# Fitting a nanobody to a plasmid stabilization protein

A surface that mixes oily and charged side chains poses a double problem. A binder has to shield the nonpolar groups from water while giving any polar group it covers a suitable partner. Here the surface is a mostly helical site on a plasmid stabilization system protein from Myxococcaceae, and the binder is a 115-residue nanobody.

Target sequence: MSPVHLHPDALQEAQTTVEWYEDKREGLGIEFLAELRRSVEAISANPRVAPLWPGAQAKAAGIHRFHMERFPFVLPYVVVGEQVTLLAIAHERRRPMYWQRRALAASHH

Starting nanobody: EVQLVESGGGLVQTGDSLRLSCAASGSDISYFPSAWFRQAPGKQRELVARVFPNGSTYYADFAKVRFTISRDTAKQTVYLQMSSLRPEDTAVYYCAVTGVLDDYWGQGTQVTVSS

Computed backbone of the complex, before any changes:
């Protein structure tokens, strides 16, 4: 399975999302994390199977798109060598591709 | 990287009280659940108590009356206050913090309760 790294901004998004769901209902943030981890496991097992993000620029940058089940989030990510980098944990109502420049940081620090 | 360091264990007598501390670094415990687990020799590790980001708590049946989990997010520390200790509480106590992709564990602190 390919190792998975979160962009620092994606890590922060996960943290704030967990806090938000826990404010709504005790344990809901834990359910979100469980589903996120299940999604990451699926990505790690077959990182290049998920479709590329639509649009010529995103396709050229090799950005893949994975939709979470049960929660309205999408996981854009790139694969560099054997490593997967999750660029965002993006709520589907957020501005499309607001995370796009994070792909540059993923290929370099 | 996340590091958890437990302290406060030791040898005590039946009926005594003891407070365990878990200092966290590399993670903000305000966003994720924190927990205490324990493991006696030859037994499986078991949950003692958990505190959630909204401040609510969960306790195993054996801990509901005698133990209190709490946290100080300013100090990034999780506590387990144990009272009315019994010999069956003898175990290594582990601090755990939920992370985004994995859970983190401390090295453990030994609590020994003599009769």
């Amino acid at each position: 399975m390919s190792p998975v790294h979160l962009h620092p901004d994606a890590l922060q998004e996960a943290q704030t999302t967990v806090e938000w769901y826990e404010d709504k209902r005790e344990g809901l943030g834990i359910e979100f994390l469980a589903e996120l981890r299940r999604s990451v496991e699926a990505i790690s097992a077959n990182p290049r199977v998920a479709p590329l993000w639509p649009g010529a620029q995103a396709k050229a940058a090799g950005i893949h798109r994975f939709h979470m089940e049960r929660f309205p989030f999408v996981l854009p990510y790139v694969v560099v060598g054997e490593q997967v980098t999750l660029l965002a944990i993006a709520h589907e109502r957020r501005r499309p591709m607001y995370w796009q420049r994070r792909a540059l940081a993923a290929s370099h620090h | 990287e996340v590091q958890l360091v437990e302290s406060g264990g030791g040898l005590v007598q039946t009926g005594d009280s003891l407070r365990l501390s878990c200092a966290a670094s590399g993670s903000d415990i305000s966003y994720f659940p924190s927990a205490w687990f324990r493991q006696a020799p030859g037994k499986q590790r078991e949950l003692v108590a958990r505190v959630f980001p909204n401040g609510s708590t969960y306790y195993a049946d054996f801990a509901k009356v005698r133990f209190t989990i709490s946290r100080d997010t300013a100090k990034q520390t999780v506590y387990l206050q144990m009272s009315s200790l019994r010999p069956e509480d003898t175990a290594v106590y582990y601090c755990a913090v939920t992370g985004v992709l994995d859970d983190y564990w401390g090295q453990g602190t030994q609590v020994t309760v003599s009769s």

All structures and binding effects here come from computation, not from experiment. Each mutant is built on the incumbent, the best design so far, and compared with it. Mutations are always in the nanobody, whose binding loops are CDR1, CDR2 and CDR3, and numbering runs sequentially along each chain.

## 1. T98->W and L101->Y

Problem: What happens when T98->W and L101->Y put aromatic rings into CDR3?

Solution: The pair is predicted to be neutral, so the starting design stays. W98 rests against target I30 and L33, which threonine only grazed. Y101 gives up leucine's contacts with target L6 and V40 to touch V4 and hydrogen-bond to its backbone. The binder also shifts, and gains and losses may cancel.

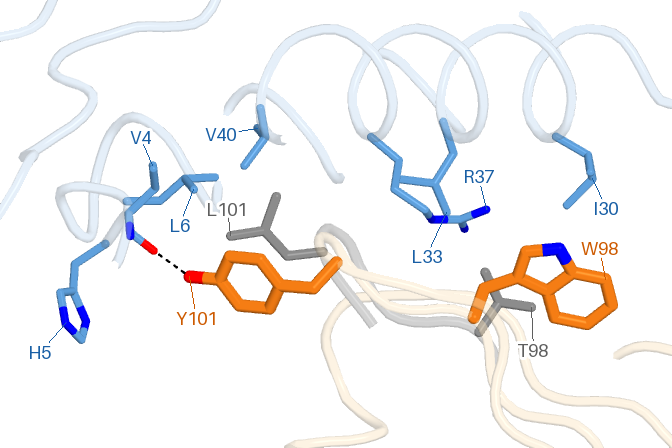
T98->W and L101->Y near target V4, L6, I30 and L33, with old side chains gray, new ones orange and target residues blue. In every panel, a dashed line is a polar contact in that particular model; the text counts only contacts that most of the models share.

## 2. P33->A and G99->S

Problem: How do P33->A in CDR1 and G99->S in CDR3, both small substitutions, fare?

Solution: The mutant scores level with the incumbent and is not kept. A33 loses proline's contact with target I30, while S99 retains the backbone hydrogen bond to target R37. As the binder repositions, its Y31 and F32 leave target Q15 and its N54 reaches target E19, perhaps in compensation.

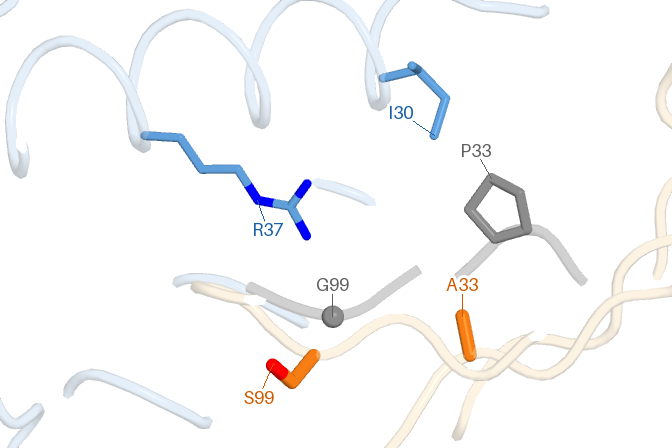
P33->A and G99->S with target I30 and R37.

## 3. S56->R and V100->P

Problem: S56->R adds a positive charge to CDR2, and V100->P stiffens CDR3. What follows?

Solution: Predicted affinity increases, and this mutant becomes the incumbent. Serine hydrogen-bonded to target E26, whereas R56 forms a salt bridge with target D23. P100 trades valine's contacts with target L11 and A14, and its backbone bond to R37, for packing against L6 and L36. In the shifted pose, binder Y31 and F32 take over target L11. Charge pairing and rearranged nonpolar packing could both contribute.

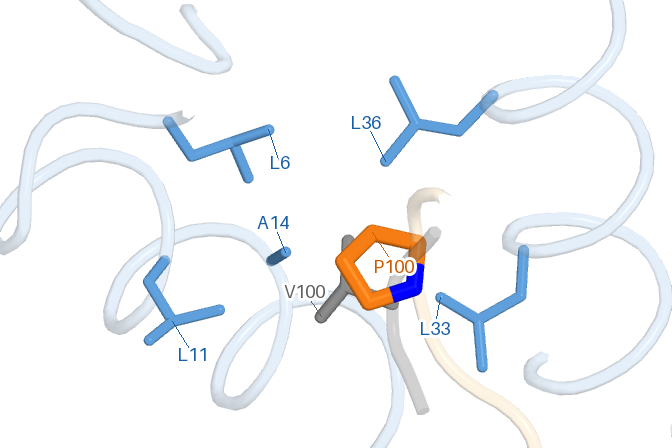
V100->P with target L6, L11, A14, L33 and L36.

## 4. N54->S and G99->T

Problem: What do the hydroxyl groups of N54->S in CDR2 and G99->T in CDR3 bring?

Solution: The modelled interaction gets stronger, and both mutations are carried forward. S54 keeps asparagine's backbone hydrogen bond to target E19 and adds a side-chain bond, a natural pairing of hydroxyl and carboxylate. T99 loses glycine's backbone bond to target R37 and only brushes L33 and R37. The contacts favor serine as the explanation, though it is not tested alone.

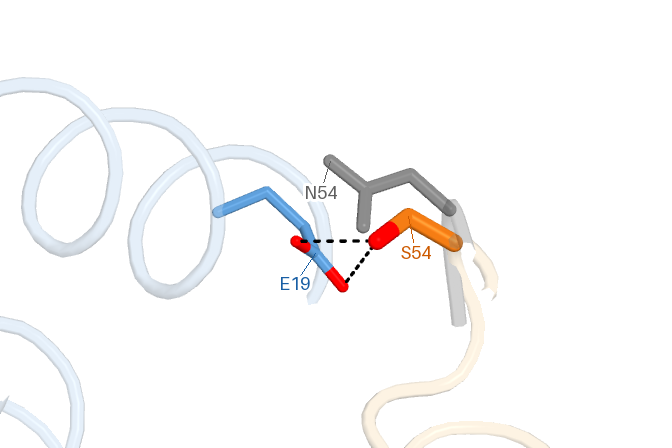
N54->S beside target E19.

## 5. Y31->N and F32->L

Problem: What is the effect of replacing the CDR1 rings through Y31->N and F32->L?

Solution: The mutant scores below the incumbent. Y31 lay against target L11 and Q15, and F32 against L11, A14 and L33. L32 reaches only Q15, which N31 hardly meets. Binder P100 moves onto target L11 and A14, but binder P33 leaves target I30 and L33. The smaller side chains seem to cover this nonpolar patch less well.

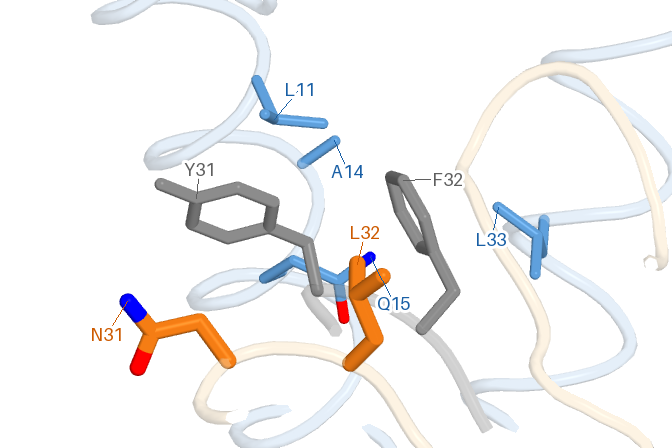
Y31->N and F32->L with target L11, A14, Q15 and L33.

## 6. F32->L and D102->R

Problem: What if F32->L is paired with D102->R, a charge reversal in CDR3?

Solution: Predicted affinity decreases. R102 gains a backbone hydrogen bond to target R37, which aspartate only skimmed, but L32 again abandons target L11, A14 and L33. Similar losses in both F32->L mutants suggest that leucine, although hydrophobic, cannot stand in for the broad ring.

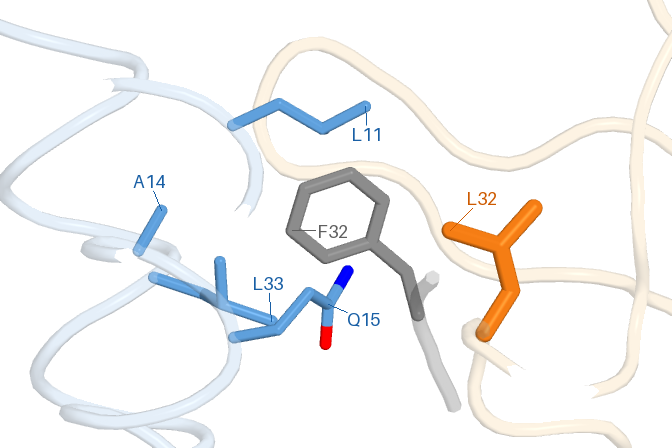
F32->L with target L11, A14, Q15 and L33.

## 7. R50->E and L101->V

Problem: R50->E reverses a charge in CDR2, and L101->V shortens a CDR3 side chain. What results?

Solution: The pair is predicted to be strongly deleterious. In the incumbent, R50 touches target I30 and L101 touches target V4. The mutant cannot be placed reliably, so contacts offer no explanation. Glutamate might be repelled by nearby acidic target residues, or valine might fall short of the target's strand.

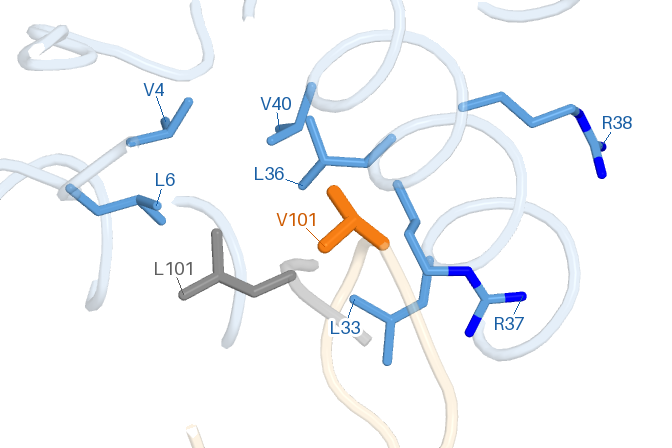
L101->V laid onto the incumbent's pose, with target V4, L6, L36 and V40.

## 8. F52->L and P53->V

Problem: How does CDR2 respond to the branched aliphatic side chains of F52->L and P53->V?

Solution: The modelled interaction gets much weaker. F52 spanned target V18, E19, E22 and I30, while L52 retains only E22. V53 keeps proline's contact with target Q15 and adds a backbone hydrogen bond to E19. Binder S54 and R56 also lose packing, so the ring may help seat the whole loop.

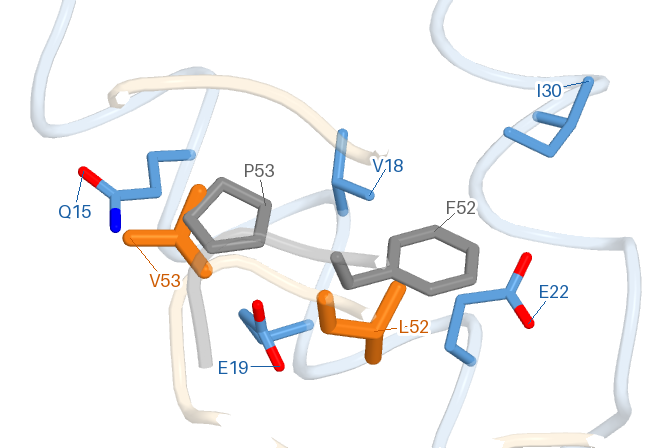
F52->L and P53->V with target Q15, V18, E19, E22 and I30.

## 9. R50->W and Y58->R

Problem: What comes of R50->W and Y58->R, which swap the places of a charge and a ring around CDR2?

Solution: Predicted affinity is about unchanged, and the incumbent stays. W50 touches target I30 just as arginine did. R58 replaces tyrosine's hydrogen bond to target E22 with a salt bridge and still leans on E26. An exposed salt bridge competes with water, which may be why it brings no clear gain.

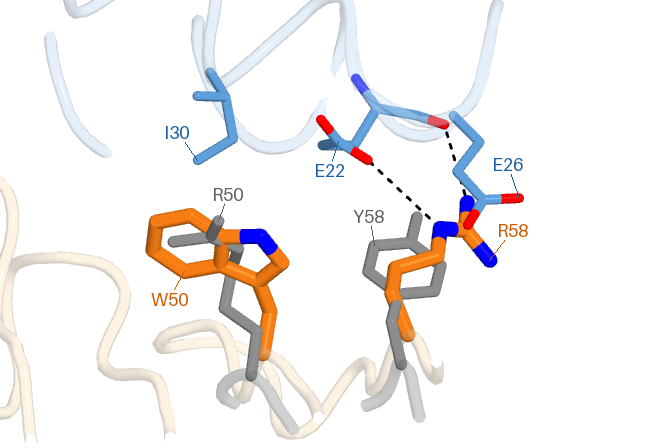
R50->W and Y58->R with target E22, E26 and I30.

## 10. R50->W and F52->K

Problem: What happens when R50->W comes with another CDR2 mutation, F52->K?

Solution: The mutant scores far below the incumbent, and no trustworthy pose emerges. Since W50 was tolerated in the previous mutant, suspicion falls on K52. Lysine might seem suited to target E19 and E22, but phenylalanine also covered target V18 and I30, where a charge would be unwelcome.

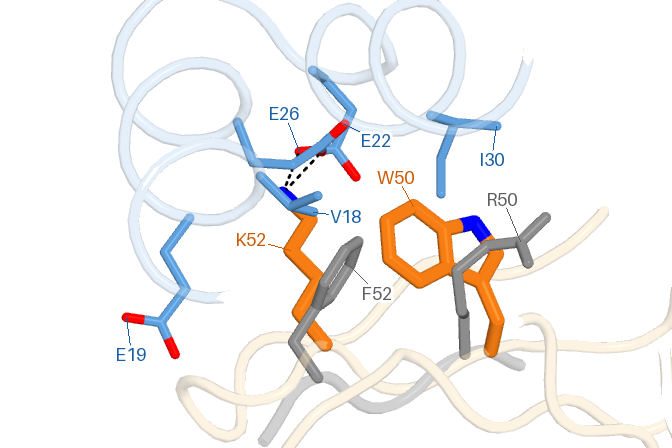
R50->W and F52->K with target V18, E19, E22 and I30.

## 11. F32->T and R56->H

Problem: How does the design take F32->T in CDR1 together with R56->H in CDR2?

Solution: Predicted affinity decreases sharply, and the mutant's placement is uncertain. In the incumbent, F32 covers target L11, A14 and L33, and R56 forms salt bridges with target E19 and D23. Threonine is small, and histidine is shorter than arginine and mostly uncharged, so both regions plausibly suffer.

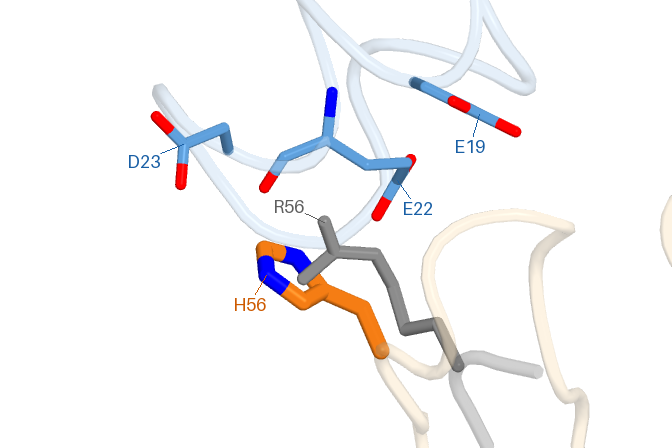
R56->H with target E19, E22 and D23.

## 12. F32->A and L101->E

Problem: F32->A trims CDR1, while L101->E puts an acid into CDR3. What is the outcome?

Solution: The modelled interaction gets weaker. A32 makes no lasting contact in place of the ring's packing on target L11, A14 and L33. E101 only skirts target V4, L6 and R37, where leucine sat against V4. Either loss of nonpolar contact could account for the decline.

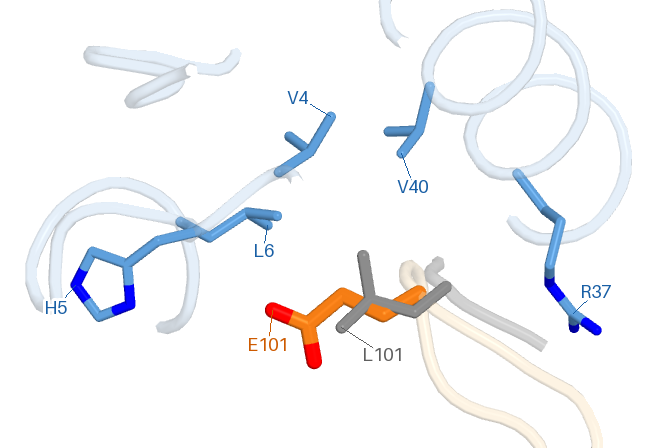
L101->E with target V4, L6, R37 and V40.

## 13. P53->A and Y58->H

Problem: What do the smaller CDR2 side chains of P53->A and Y58->H do?

Solution: They are predicted to be beneficial together, giving a new incumbent. A53 still touches target Q15 and gains a backbone hydrogen bond to E19, consistent with having the amide hydrogen that proline lacks. H58 stays against target E26 but loses tyrosine's bond to E22. The new backbone bond may help, although V53 made it too, in a mutant that lacked F52 and scored far lower.

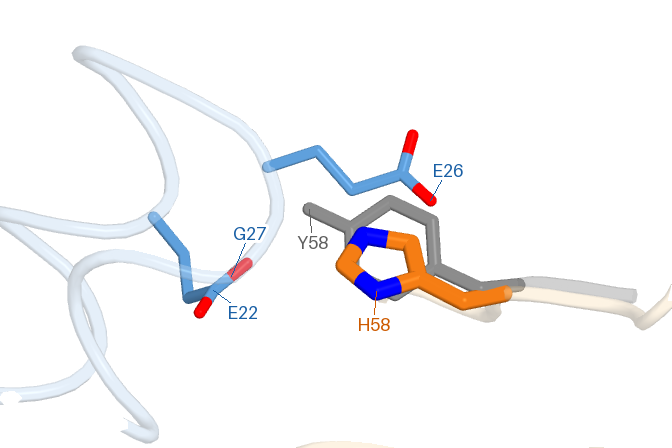
Y58->H with target E22, E26 and G27.

## 14. S30->I and P33->N

Problem: Within CDR1, S30->I adds a nonpolar group and P33->N a polar one. How do they fare?

Solution: The modelled interaction gets far weaker. The new isoleucine finds no steady partner, where serine grazed target Q15. N33 hydrogen-bonds to Q15 but gives up proline's packing against target I30 and L33, and binder F32 slips off target A14 and L33. P33->A was tolerated in an earlier design, so this may reflect disturbance of the loop more than a strict need for proline.

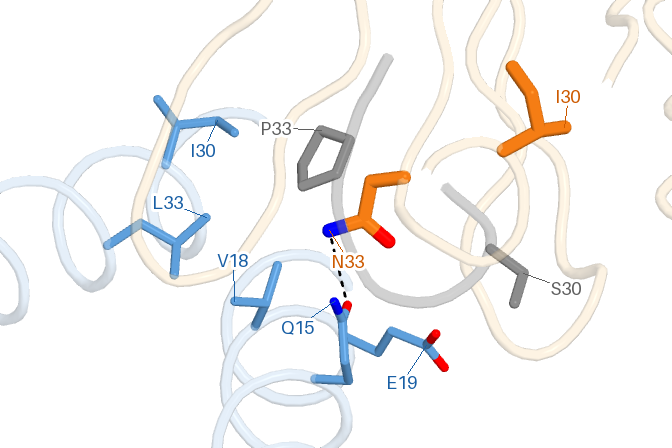
S30->I and P33->N with target Q15, I30 and L33.

## 15. Y31->K and T99->G

Problem: What follows from Y31->K in CDR1 and T99->G, which restores CDR3's original glycine?

Solution: This mutant scores below the incumbent. K31 keeps tyrosine's contact with target Q15 but not with L11. G99 recovers the backbone bond to target R37 that threonine lacked, yet binder P100 leaves target L33 and L36. Lost nonpolar packing appears to outweigh the restored bond.

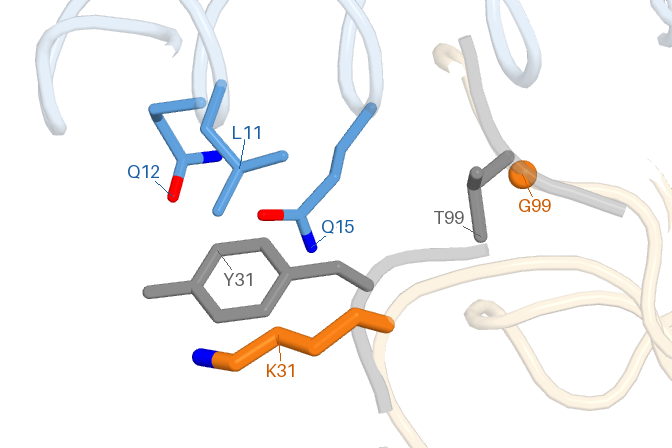
Y31->K and T99->G, with target L11, Q12 and Q15.

## 16. T98->Q and D103->E

Problem: What happens when T98->Q and D103->E lengthen polar side chains in CDR3?

Solution: Predicted affinity increases, and both mutations are kept. Threonine rested on target L33, while Q98 only lightly meets I30, L33 and R37. E103 preserves aspartate's salt bridge with target R37, and binder F32 gains contact with target Q15. These modest changes do not clearly explain the improvement.

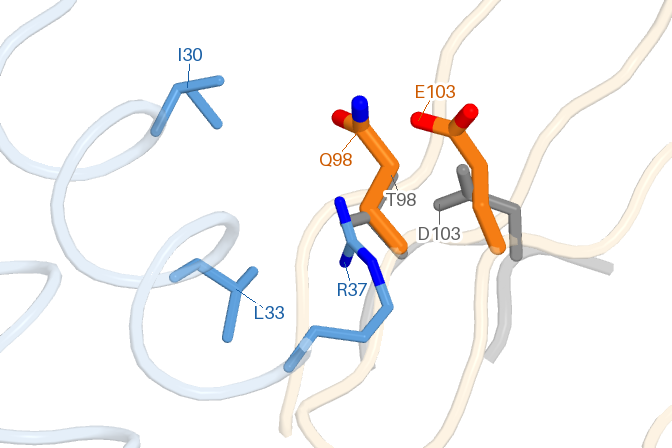
T98->Q and D103->E with target I30, L33 and R37.

## 17. P100->G and L101->N

Problem: P100->G makes CDR3 more flexible, and L101->N makes it more polar. What results?

Solution: The pair is predicted to be highly deleterious. G100 exchanges proline's packing against target L6, L33 and L36 for a backbone hydrogen bond with R37, while binder T99 loses its own bond to that residue. N101 bonds to the backbone of target V4, which leucine packed against, and touches L6 and V40. The new bonds probably cannot repay the lost nonpolar surface and rigidity.

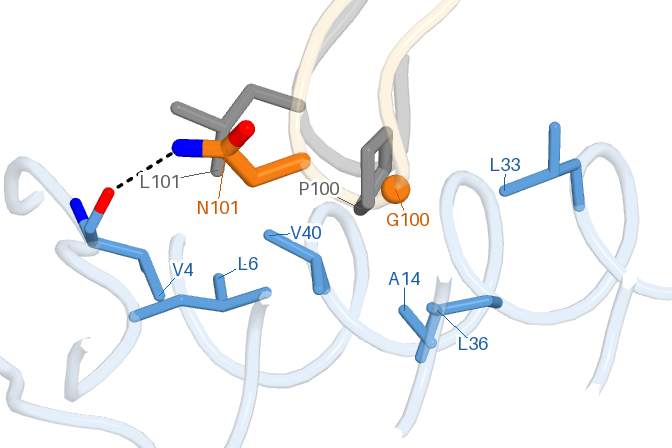
P100->G and L101->N with target V4, L6, L33, L36 and V40.

## 18. Y31->D and F52->S

Problem: What is the effect of the small polar side chains of Y31->D in CDR1 and F52->S in CDR2?

Solution: Predicted affinity decreases greatly. D31 has only a glancing contact with target Q15, as does tyrosine in this incumbent. S52 hydrogen-bonds to target E19 but gives up the ring's packing on V18, E22 and I30. Even the salt bridge from binder E103 to target R37 disappears. The contacts point mainly to position 52, in line with its other substitutions.

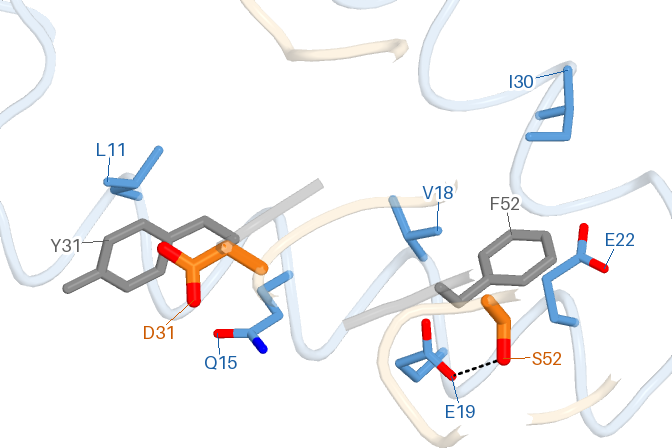
Y31->D and F52->S with target Q15, V18, E19, E22 and I30.

## What this target wants

The best design overall is mutant 16, which has a confidently modelled interface and scores far above the start. It carries P53->A, N54->S, S56->R, Y58->H, T98->Q, G99->T, V100->P and D103->E.

Final nanobody: EVQLVESGGGLVQTGDSLRLSCAASGSDISYFPSAWFRQAPGKQRELVARVFASGRTHYADFAKVRFTISRDTAKQTVYLQMSSLRPEDTAVYYCAVQTPLDEYWGQGTQVTVSS

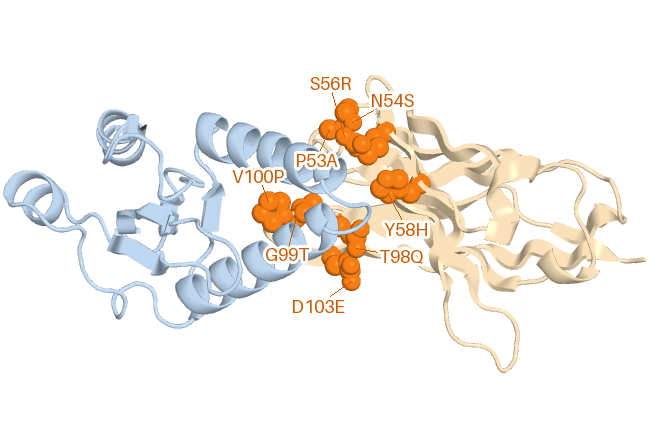
The final complex, with the target pale blue, the binder pale orange and side chains that differ from the start as orange spheres.

The predictions favor a nonpolar core built around aromatic rings, with binder F32 over target L11, A14 and Q15, and binder F52 over target V18, E22 and I30. Binder P33 extends this cover across target I30 and L33. In CDR3, rigid P100 and hydrophobic L101 fit against target V4, L6, L33 and L36.

Around that core, they favor complementary polar groups. Small A53 and S54 donate hydrogen bonds to target E19, and long, cationic R56 pairs with target E19 and D23. Target R37 takes an acid at binder position 103 and a backbone bond from T99. Binder positions 50, 58 and 98 appear more tolerant, although the mutant with an acid at 50 scores poorly.

Because mutations come in pairs, individual preferences remain inferences. Still, the predictions consistently disfavor replacing F32 or F52 with smaller or charged side chains, and mutants that replace Y31 or put a short or acidic residue at 101 also score lower. Above all, they argue against giving up nonpolar packing to gain a hydrogen bond.